# Side-chain swaps in an antibody against acyl carrier protein

The antibody Fv in this study covered a patch of helices and loops on a bacterial acyl carrier protein. This surface mixed acidic side chains with small nonpolar ones and several lysines.

Target sequence: MSVEEEVKEAIVQTLSVKPEEVKVEEKLSDSLGVDSTEMVDLTVALEKKFGVKIDAKEITKSSSPQEIVTLIESKKAAS

Starting antibody: VH: QVQLVQSGAEVKKPGSSVKVSCKASGGSIILMMISWVRQAPGQGLEYLGYIRSFYDLIRYNQKFKGRVTITADKSTSTAYMELSSLRSEDTAVYYCARIRLGFRKGDDDDYWGQGTMVTVSS VL: DVVMTQSPLSLPVTLGQPASISCRSSQSLVDSEGDNRLYWFQQRPGQSPRRLIYKASNRASGVPDRFSGSGSGTDFTLKISRVEAEDVGVYYCMQSINTQFTFGQGTKLEIK

Predicted structure:
Amino acid sequence: MSVEEEVKEAIVQTLSVKPEEVKVEEKLSDSLGVDSTEMVDLTVALEKKFGVKIDAKEITKSSSPQEIVTLIESKKAAS
Amino acid sequence: QVQLVQSGAEVKKPGSSVKVSCKASGGSIILMMISWVRQAPGQGLEYLGYIRSFYDLIRYNQKFKGRVTITADKSTSTAYMELSSLRSEDTAVYYCARIRLGFRKGDDDDYWGQGTMVTVSS
Amino acid sequence: DVVMTQSPLSLPVTLGQPASISCRSSQSLVDSEGDNRLYWFQQRPGQSPRRLIYKASNRASGVPDRFSGSGSGTDFTLKISRVEAEDVGVYYCMQSINTQFTFGQGTKLEIK
């Protein structure tokens, strides 16, 4: 699976949303109405899924799924 | 309709452990944040912790440090809460619930289990 | 820990009259996006709790419009515009500003 497909899966599973509700270019707060508690949980899920460390400021509810993909790709290339 | 069905009442001695189950029907527990909340007789609600079972992501109330273990079995769509080193003040009704924290279009309902009475007495 | 303090703890009300319940937190419940992380729950006698209000002022699905929430920061209010017999029960506020959720001690609403 691509990083984009895996990030989308993590969002769907962690936030309990439908795949079609995930808008790749939109902020999670705008498209899904996520809150800061849910973003903490998503960050932990992404760390587990990709085996990377993600600082609290790097992913927020103002992040889009595309921005998360770019961050994950960057961290995987550096390891 | 999603329902959360809990295991039956238990009577326990001080120092022992109890494990309460919470089975989701009409939906999958994998897709839920399952919270555990207790209520001692005549008292208020007390939050114990939650699990997101797909990633085994678990958060505990620090008050119960080391005494609460929350788990899930994805294959049976069942969450568990185990409380060890039981004391008389742990006598309470224990609830599992799916509590929505934010807006979700088309899925904004709470689901609460029926509660499980745990009585701790010598 | 975030301490949630409700007042009053006992609230006798005449049918058809308004009711008001206060909840105060030991620290601000405003998150980085401006949302107030405050929730109201109702527990009728002999029943499991039910969510009434999320993020301070938003009614959950199926909650009658006589229930409203207001407030910001550390001070929050649940109002019932006209109390009905079915509103008897205990009302709890809860915070979710962090992953250590805490409830207020509850307000018992009774018909006098």

Heavy- and light-chain residues carry the prefixes H: and L:, and target residues carry none. Numbering runs sequentially along each chain and follows no antibody scheme. Every structure, gain, loss and tie described here was a computational estimate, not a measurement.

In the starting model, CDR-H2 lay against Q13, D41 and their neighbours, CDR-H1 met S16, and CDR-H3 reached T37 and E38. The light chain faced D35, T37 and K61. Each variant was built on the best design so far, called the baseline, and compared with it.

1. L:Y39V against the baseline was a tie in predicted binding. The CDR-L1 tyrosine had only grazed D35, and the shorter valine made no lasting contact. Elsewhere, H:L101 came off T37 and L:R37 moved near the similarly charged K61. The ring seemed to contribute little in this setting, and the swap was not kept.

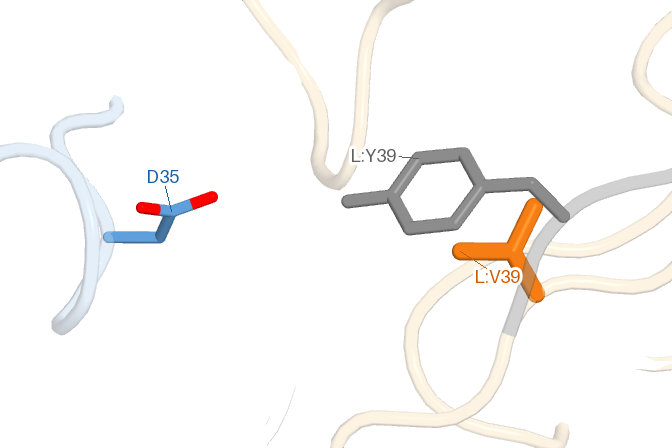
L:Y39V beside D35, with the old side chain in gray, the new one in orange and the target in blue. These views use one predicted model apiece and draw its polar contacts as dashes; a bond that most other predictions lack is treated as absent in the text.

2. With L:F101Y in the antibody, predicted binding stayed put. The CDR-L3 phenylalanine had rested against T37, whereas tyrosine, with its extra hydroxyl, only brushed it. H:L101 also lost its contact with T37. Looser packing around this threonine appeared tolerable, but the baseline stood.

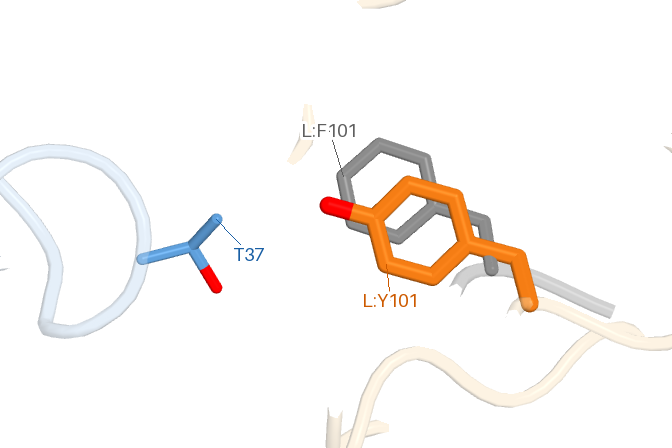
L:F101Y shown with target residue T37.

3. Modelling H:Y55V suggested poorer binding. This CDR-H2 tyrosine had lain across A10 and A45 while its backbone hydrogen-bonded to K48. The variant could not be placed reliably, so its contacts were unknown. Alanines leave room for a broad ring, which valine was probably too small to replace. Tyrosine stayed.

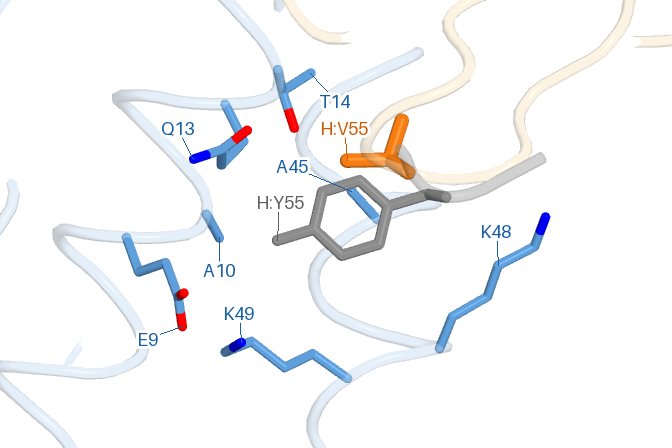
H:Y55V laid onto the baseline's pose, with A10, Q13, A45, K48 and K49.

4. Taken alone, L:E33Y was expected to bind about as tightly as the baseline. The CDR-L1 glutamate had touched K61 and hydrogen-bonded to S62. Tyrosine spread over D35, S36, T60 and K61 and bonded to the K61 backbone. The wider footprint brought no net benefit, and the swap was set aside.

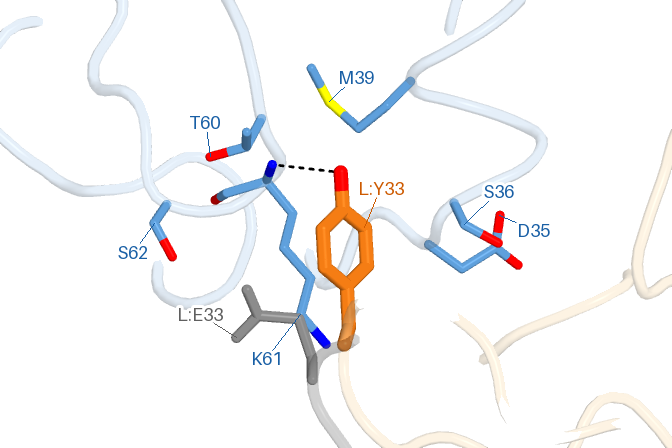
L:E33Y among D35, S36, T60, K61 and S62.

5. H:F54I and the baseline came out level in computed binding. Isoleucine leaned on Q13 from CDR-H2, as phenylalanine had, suggesting that an aromatic ring was not essential. H:Y55 gained a hydrogen bond to Q13, while H:R104 lost one to the L15 backbone. Phenylalanine was retained.

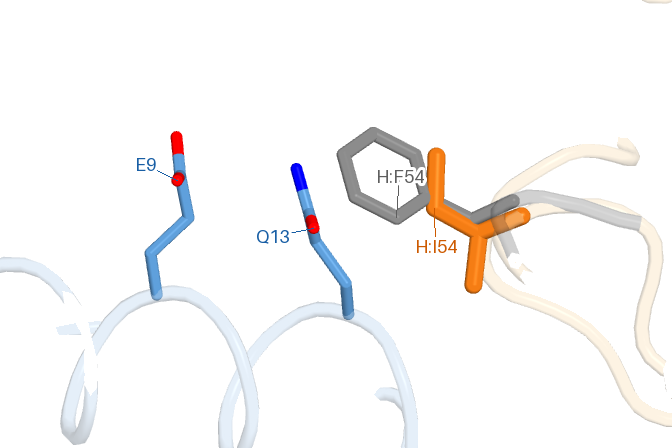
H:F54I next to E9 and Q13.

6. When H:Y55L and L:S96G were made together, predicted binding went down. The tyrosine had covered A10 and A45, and the backbone of the CDR-L3 serine had bonded to T37. No dependable model of the new complex emerged. Losing the ring or loosening the loop with glycine could each have hurt, and neither swap was carried forward.

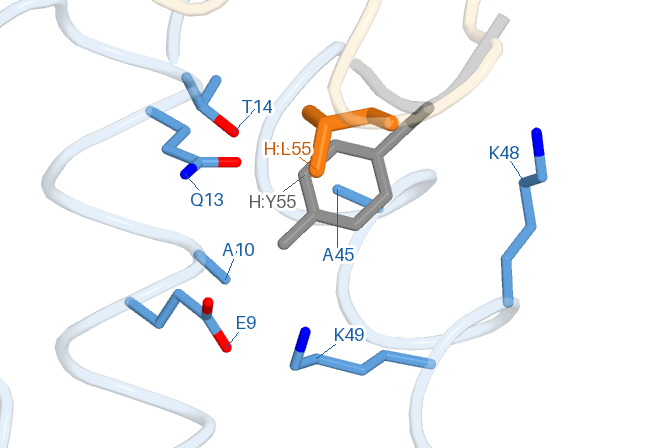
H:Y55L with A10, Q13, A45, K48 and K49.

7. Modelling L:E33D together with L:A60D suggested unchanged binding. L:D33 formed a salt bridge with K61 in place of the hydrogen bond to S62. Neither L:A60 nor its replacement in CDR-L2 held any contact with the target. H:Y55 also reached K49 and H:R104 settled against L32, but the baseline remained.

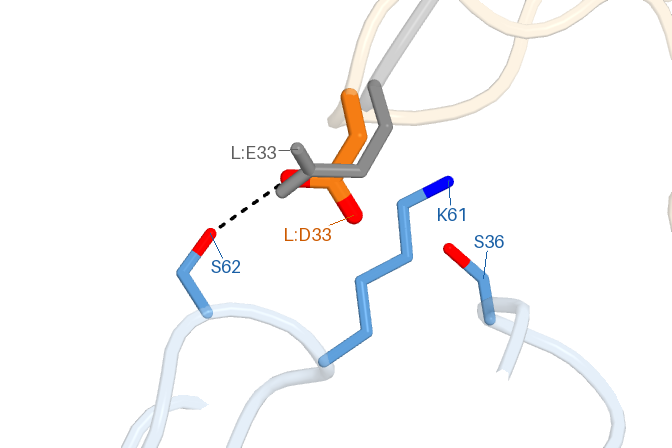
L:E33D near S36, K61 and S62.

8. On its own, H:G102E was predicted to hold the target about as well as the baseline. The CDR-H3 glycine had skimmed G33 and D35, and glutamate lay against G33 and V34. H:L101 gained contact with D35, while L:R37 approached the positive K61. Added packing and repulsion may have cancelled out. Glycine stayed.

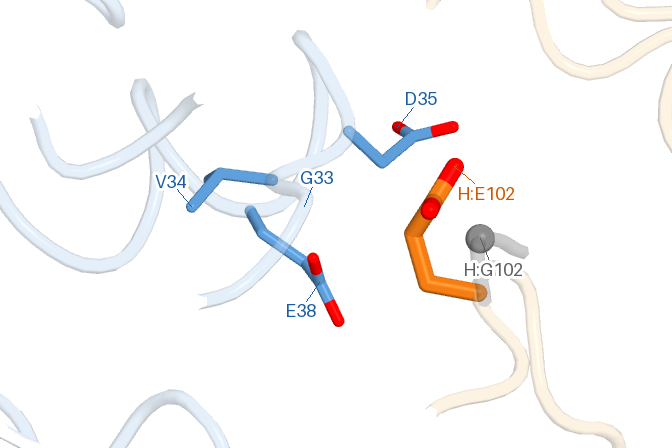
H:G102E alongside G33, V34, D35 and E38.

9. H:L31N plus H:L57I, set against the baseline, gave a large predicted advantage to the variant. In CDR-H1, asparagine kept the backbone hydrogen bond to S16 and added contact with Q13. In CDR-H2, isoleucine kept D41 and V44 and also reached A45. H:Y55 met K49 and L:D31 met S36, although L:E33 lost its bond to S62. This comparison alone could not divide the credit, and both swaps entered the baseline.

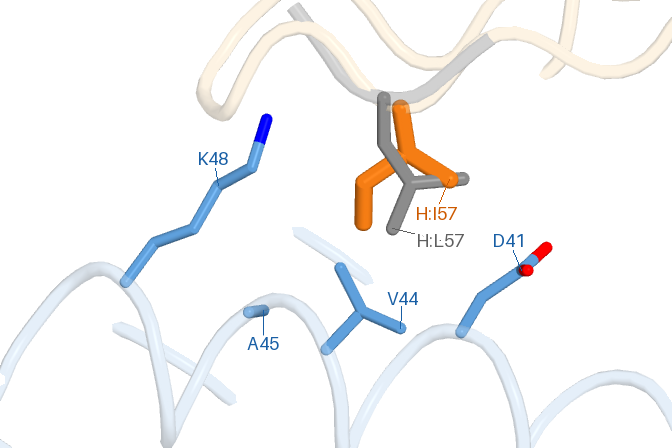
H:L57I facing D41, V44, A45 and K48.

10. Once H:G106S was introduced, predicted binding went up. The CDR-H3 glycine had made no stable contact, and serine came only lightly against K18 and E21. Such faint contacts hardly explained the gain, though a small hydroxyl could suit these charged neighbours, and replacing glycine may have steadied the loop. Serine joined the baseline.

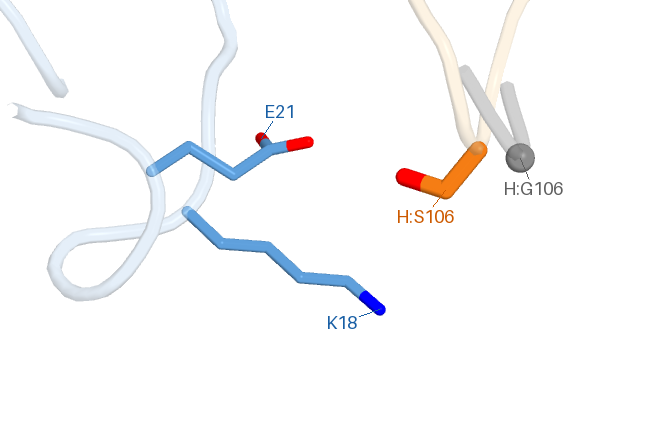
H:G106S shown with K18 and E21.

11. Modelling H:R98T pointed to weaker binding. The arginine at the base of CDR-H3 had just reached S16, and threonine made no regular contact, while H:S106 moved against K18. These changes did not account for the loss. Arginine may have supported the loop's shape, and it was kept.

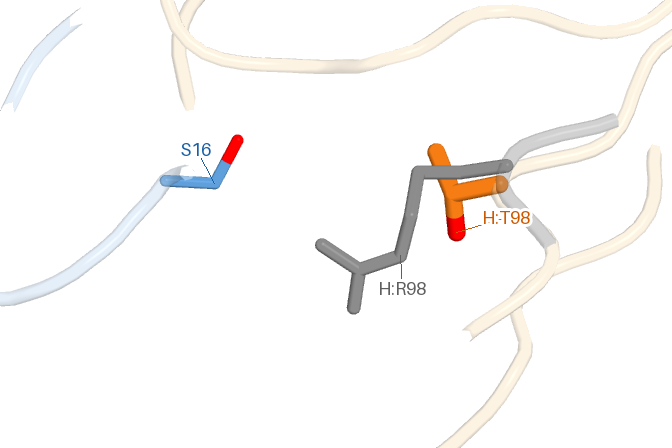
H:R98T shown with S16.

12. By itself, H:F103I was expected to match the baseline in affinity. Both side chains merely brushed L32 and G33 from CDR-H3, so exchanging one nonpolar shape for another probably altered little. The baseline did not change.

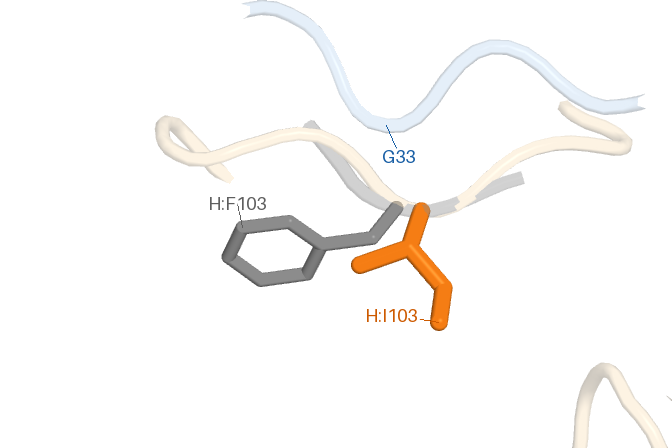
H:F103I beside G33.

13. H:F54E versus the baseline gave a large predicted advantage to the baseline. Glutamate still touched Q13, and H:Y55 gained a hydrogen bond there, but H:Y55 came away from K49 and H:I57 from A45. A negative charge near E9 may have been repelled, disturbing the packing of CDR-H2. The swap was dropped.

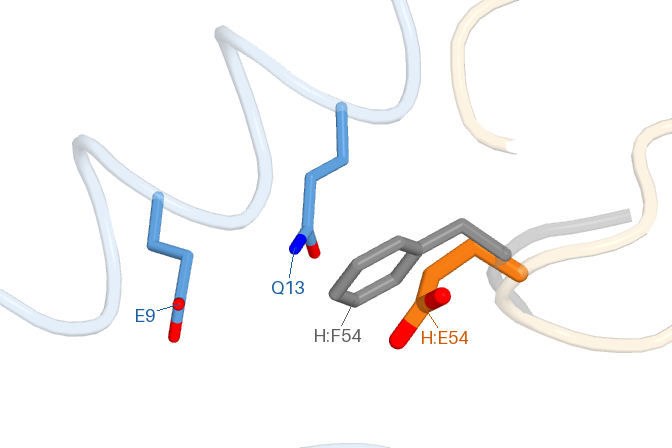
H:F54E next to E9 and Q13.

14. When H:I57L restored the original leucine, predicted binding fell sharply. Contacts with D41 and V44 survived, but the one with A45 disappeared. This reversal isolated one swap from variant 9 and showed that it mattered. The two residues are isomers, so isoleucine's branch nearer the backbone probably fitted this helix better. Isoleucine stayed.

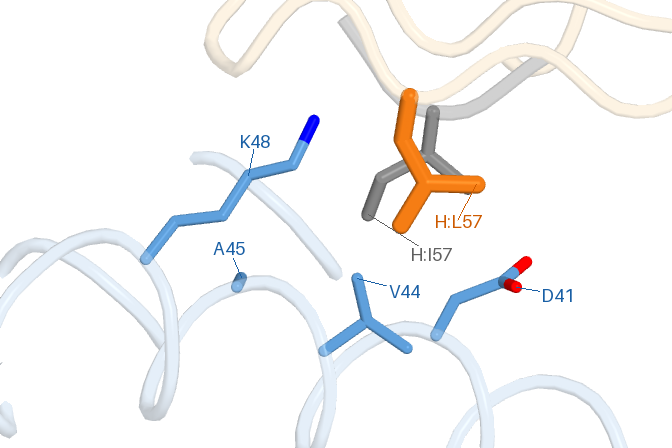
H:I57L facing D41, V44, A45 and K48.

15. Modelling H:F54R suggested poorer binding. Arginine kept the Q13 contact and H:Y55 again bonded to Q13, but H:Y55 lost A10 and K49, and H:I57 lost A45. Since both charges had hurt where isoleucine had tied, repulsion from E9 could not be the whole explanation. A nonpolar residue seemed to help seat its neighbours, and phenylalanine remained.

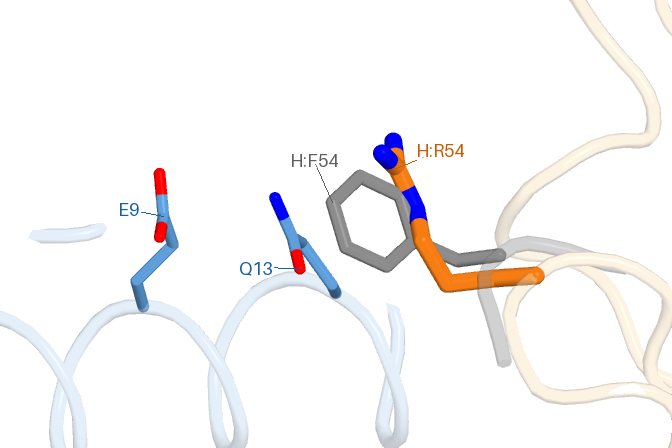
H:F54R next to E9 and Q13.

16. Taken alone, H:N31V was expected to bind less tightly than the baseline. In this baseline, asparagine lay against both Q13 and S16. Valine preserved the Q13 contact and the backbone hydrogen bond but lost the packing on S16. A polar amide plausibly suited these polar partners better, and it was kept.

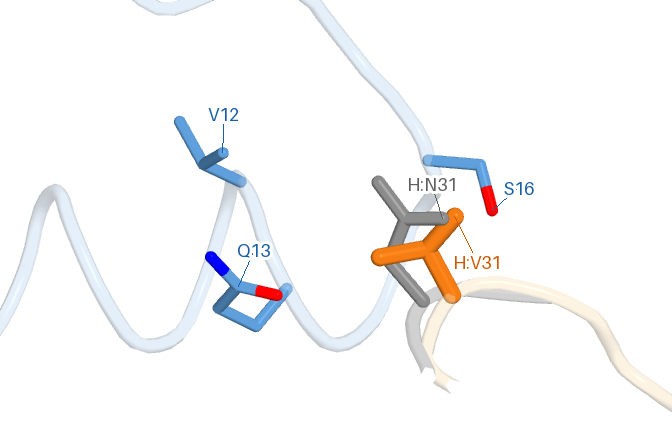
H:N31V near V12, Q13 and S16.

17. Between H:N31L and the baseline, computed binding favored the baseline. Like valine, leucine retained Q13 and the backbone bond but no longer pressed against S16. A new hydrogen bond from H:Y55 to Q13 did not make up the difference. This reversal indicated that asparagine had also contributed in variant 9, and it stayed.

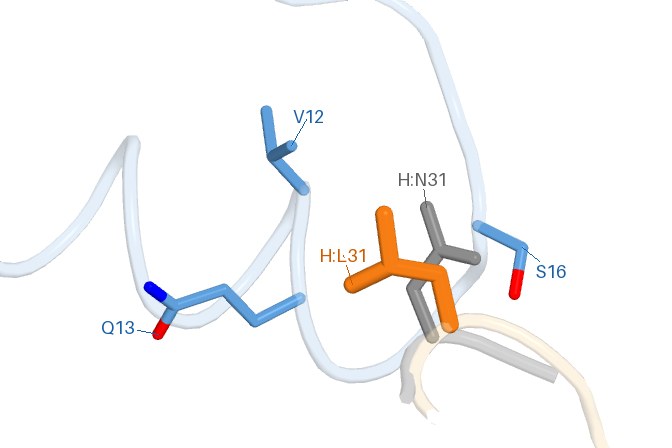
H:N31L near V12, Q13 and S16.

18. With L:R37D in place, predicted binding rose. The CDR-L1 arginine had lain against the target's D35 and formed a salt bridge with it. Aspartate put a like charge near D35 but hydrogen-bonded to S36. Meanwhile, H:L101 settled onto D35 and E38, and L:Y39 bonded to D35. The shorter side chain may have let its neighbours close in, outweighing the repulsion. The swap was kept.

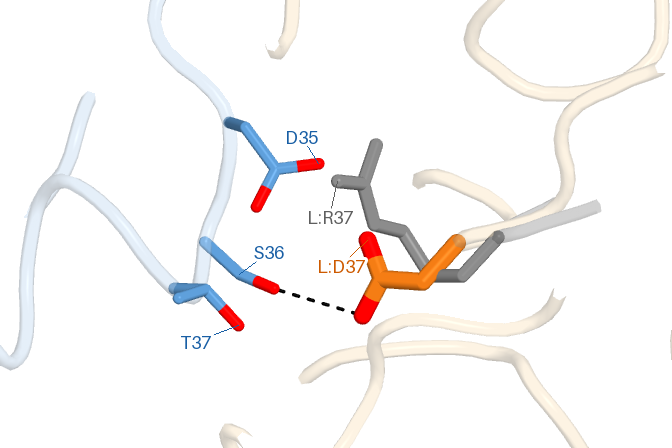
L:R37D alongside D35, S36 and T37.

The best design was variant 18, which carried H:L31N, H:L57I, H:G106S and L:R37D. It was predicted to bind far better than the starting antibody, and its interface was modelled with confidence.

Final antibody: VH: QVQLVQSGAEVKKPGSSVKVSCKASGGSIINMMISWVRQAPGQGLEYLGYIRSFYDIIRYNQKFKGRVTITADKSTSTAYMELSSLRSEDTAVYYCARIRLGFRKSDDDDYWGQGTMVTVSS VL: DVVMTQSPLSLPVTLGQPASISCRSSQSLVDSEGDNDLYWFQQRPGQSPRRLIYKASNRASGVPDRFSGSGSGTDFTLKISRVEAEDVGVYYCMQSINTQFTFGQGTKLEIK

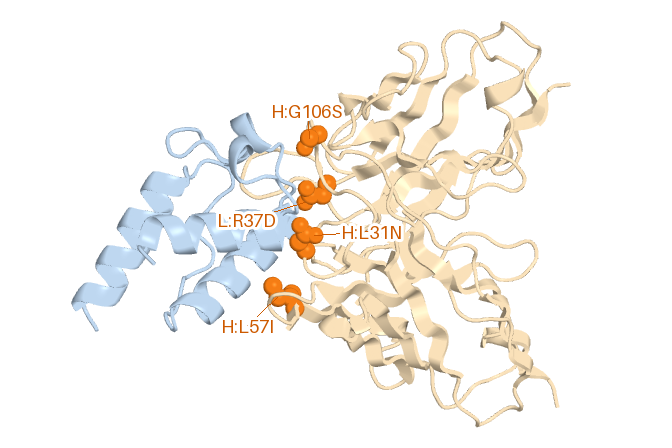
The final complex, with the target in pale blue, the antibody in pale orange and side chains that differ from the start as orange spheres.

For this target, the predictions favored a closely fitted CDR-H2 above all: isoleucine at H:57 against D41, V44 and A45, tyrosine at H:55 across A10, A45 and K49, and a nonpolar residue at H:54 beside Q13. They also favored asparagine at H:31 near Q13 and S16, arginine at H:98, and serine at H:106, which hydrogen-bonded to E21 in the final model. At L:37, a short aspartate bonding to S36 was preferred to arginine, despite the lost salt bridge.

Other polar contacts completed the modelled interface, although no swap tested them. H:Y50, H:R52 and H:R59 engaged D41, H:R104 paired with E38, and L:D31 and L:D35 paired with K61.

The predictions argued against a charge at H:54, especially a negative one, and against leucine at H:57, a smaller aliphatic residue at H:55, valine or leucine at H:31, and threonine at H:98. The swaps tried at L:33, L:39, L:101, H:102 and H:103 made little difference. That tolerance may depend on the surroundings, however, since L:Y39 bonded to D35 only after L:R37 had been replaced.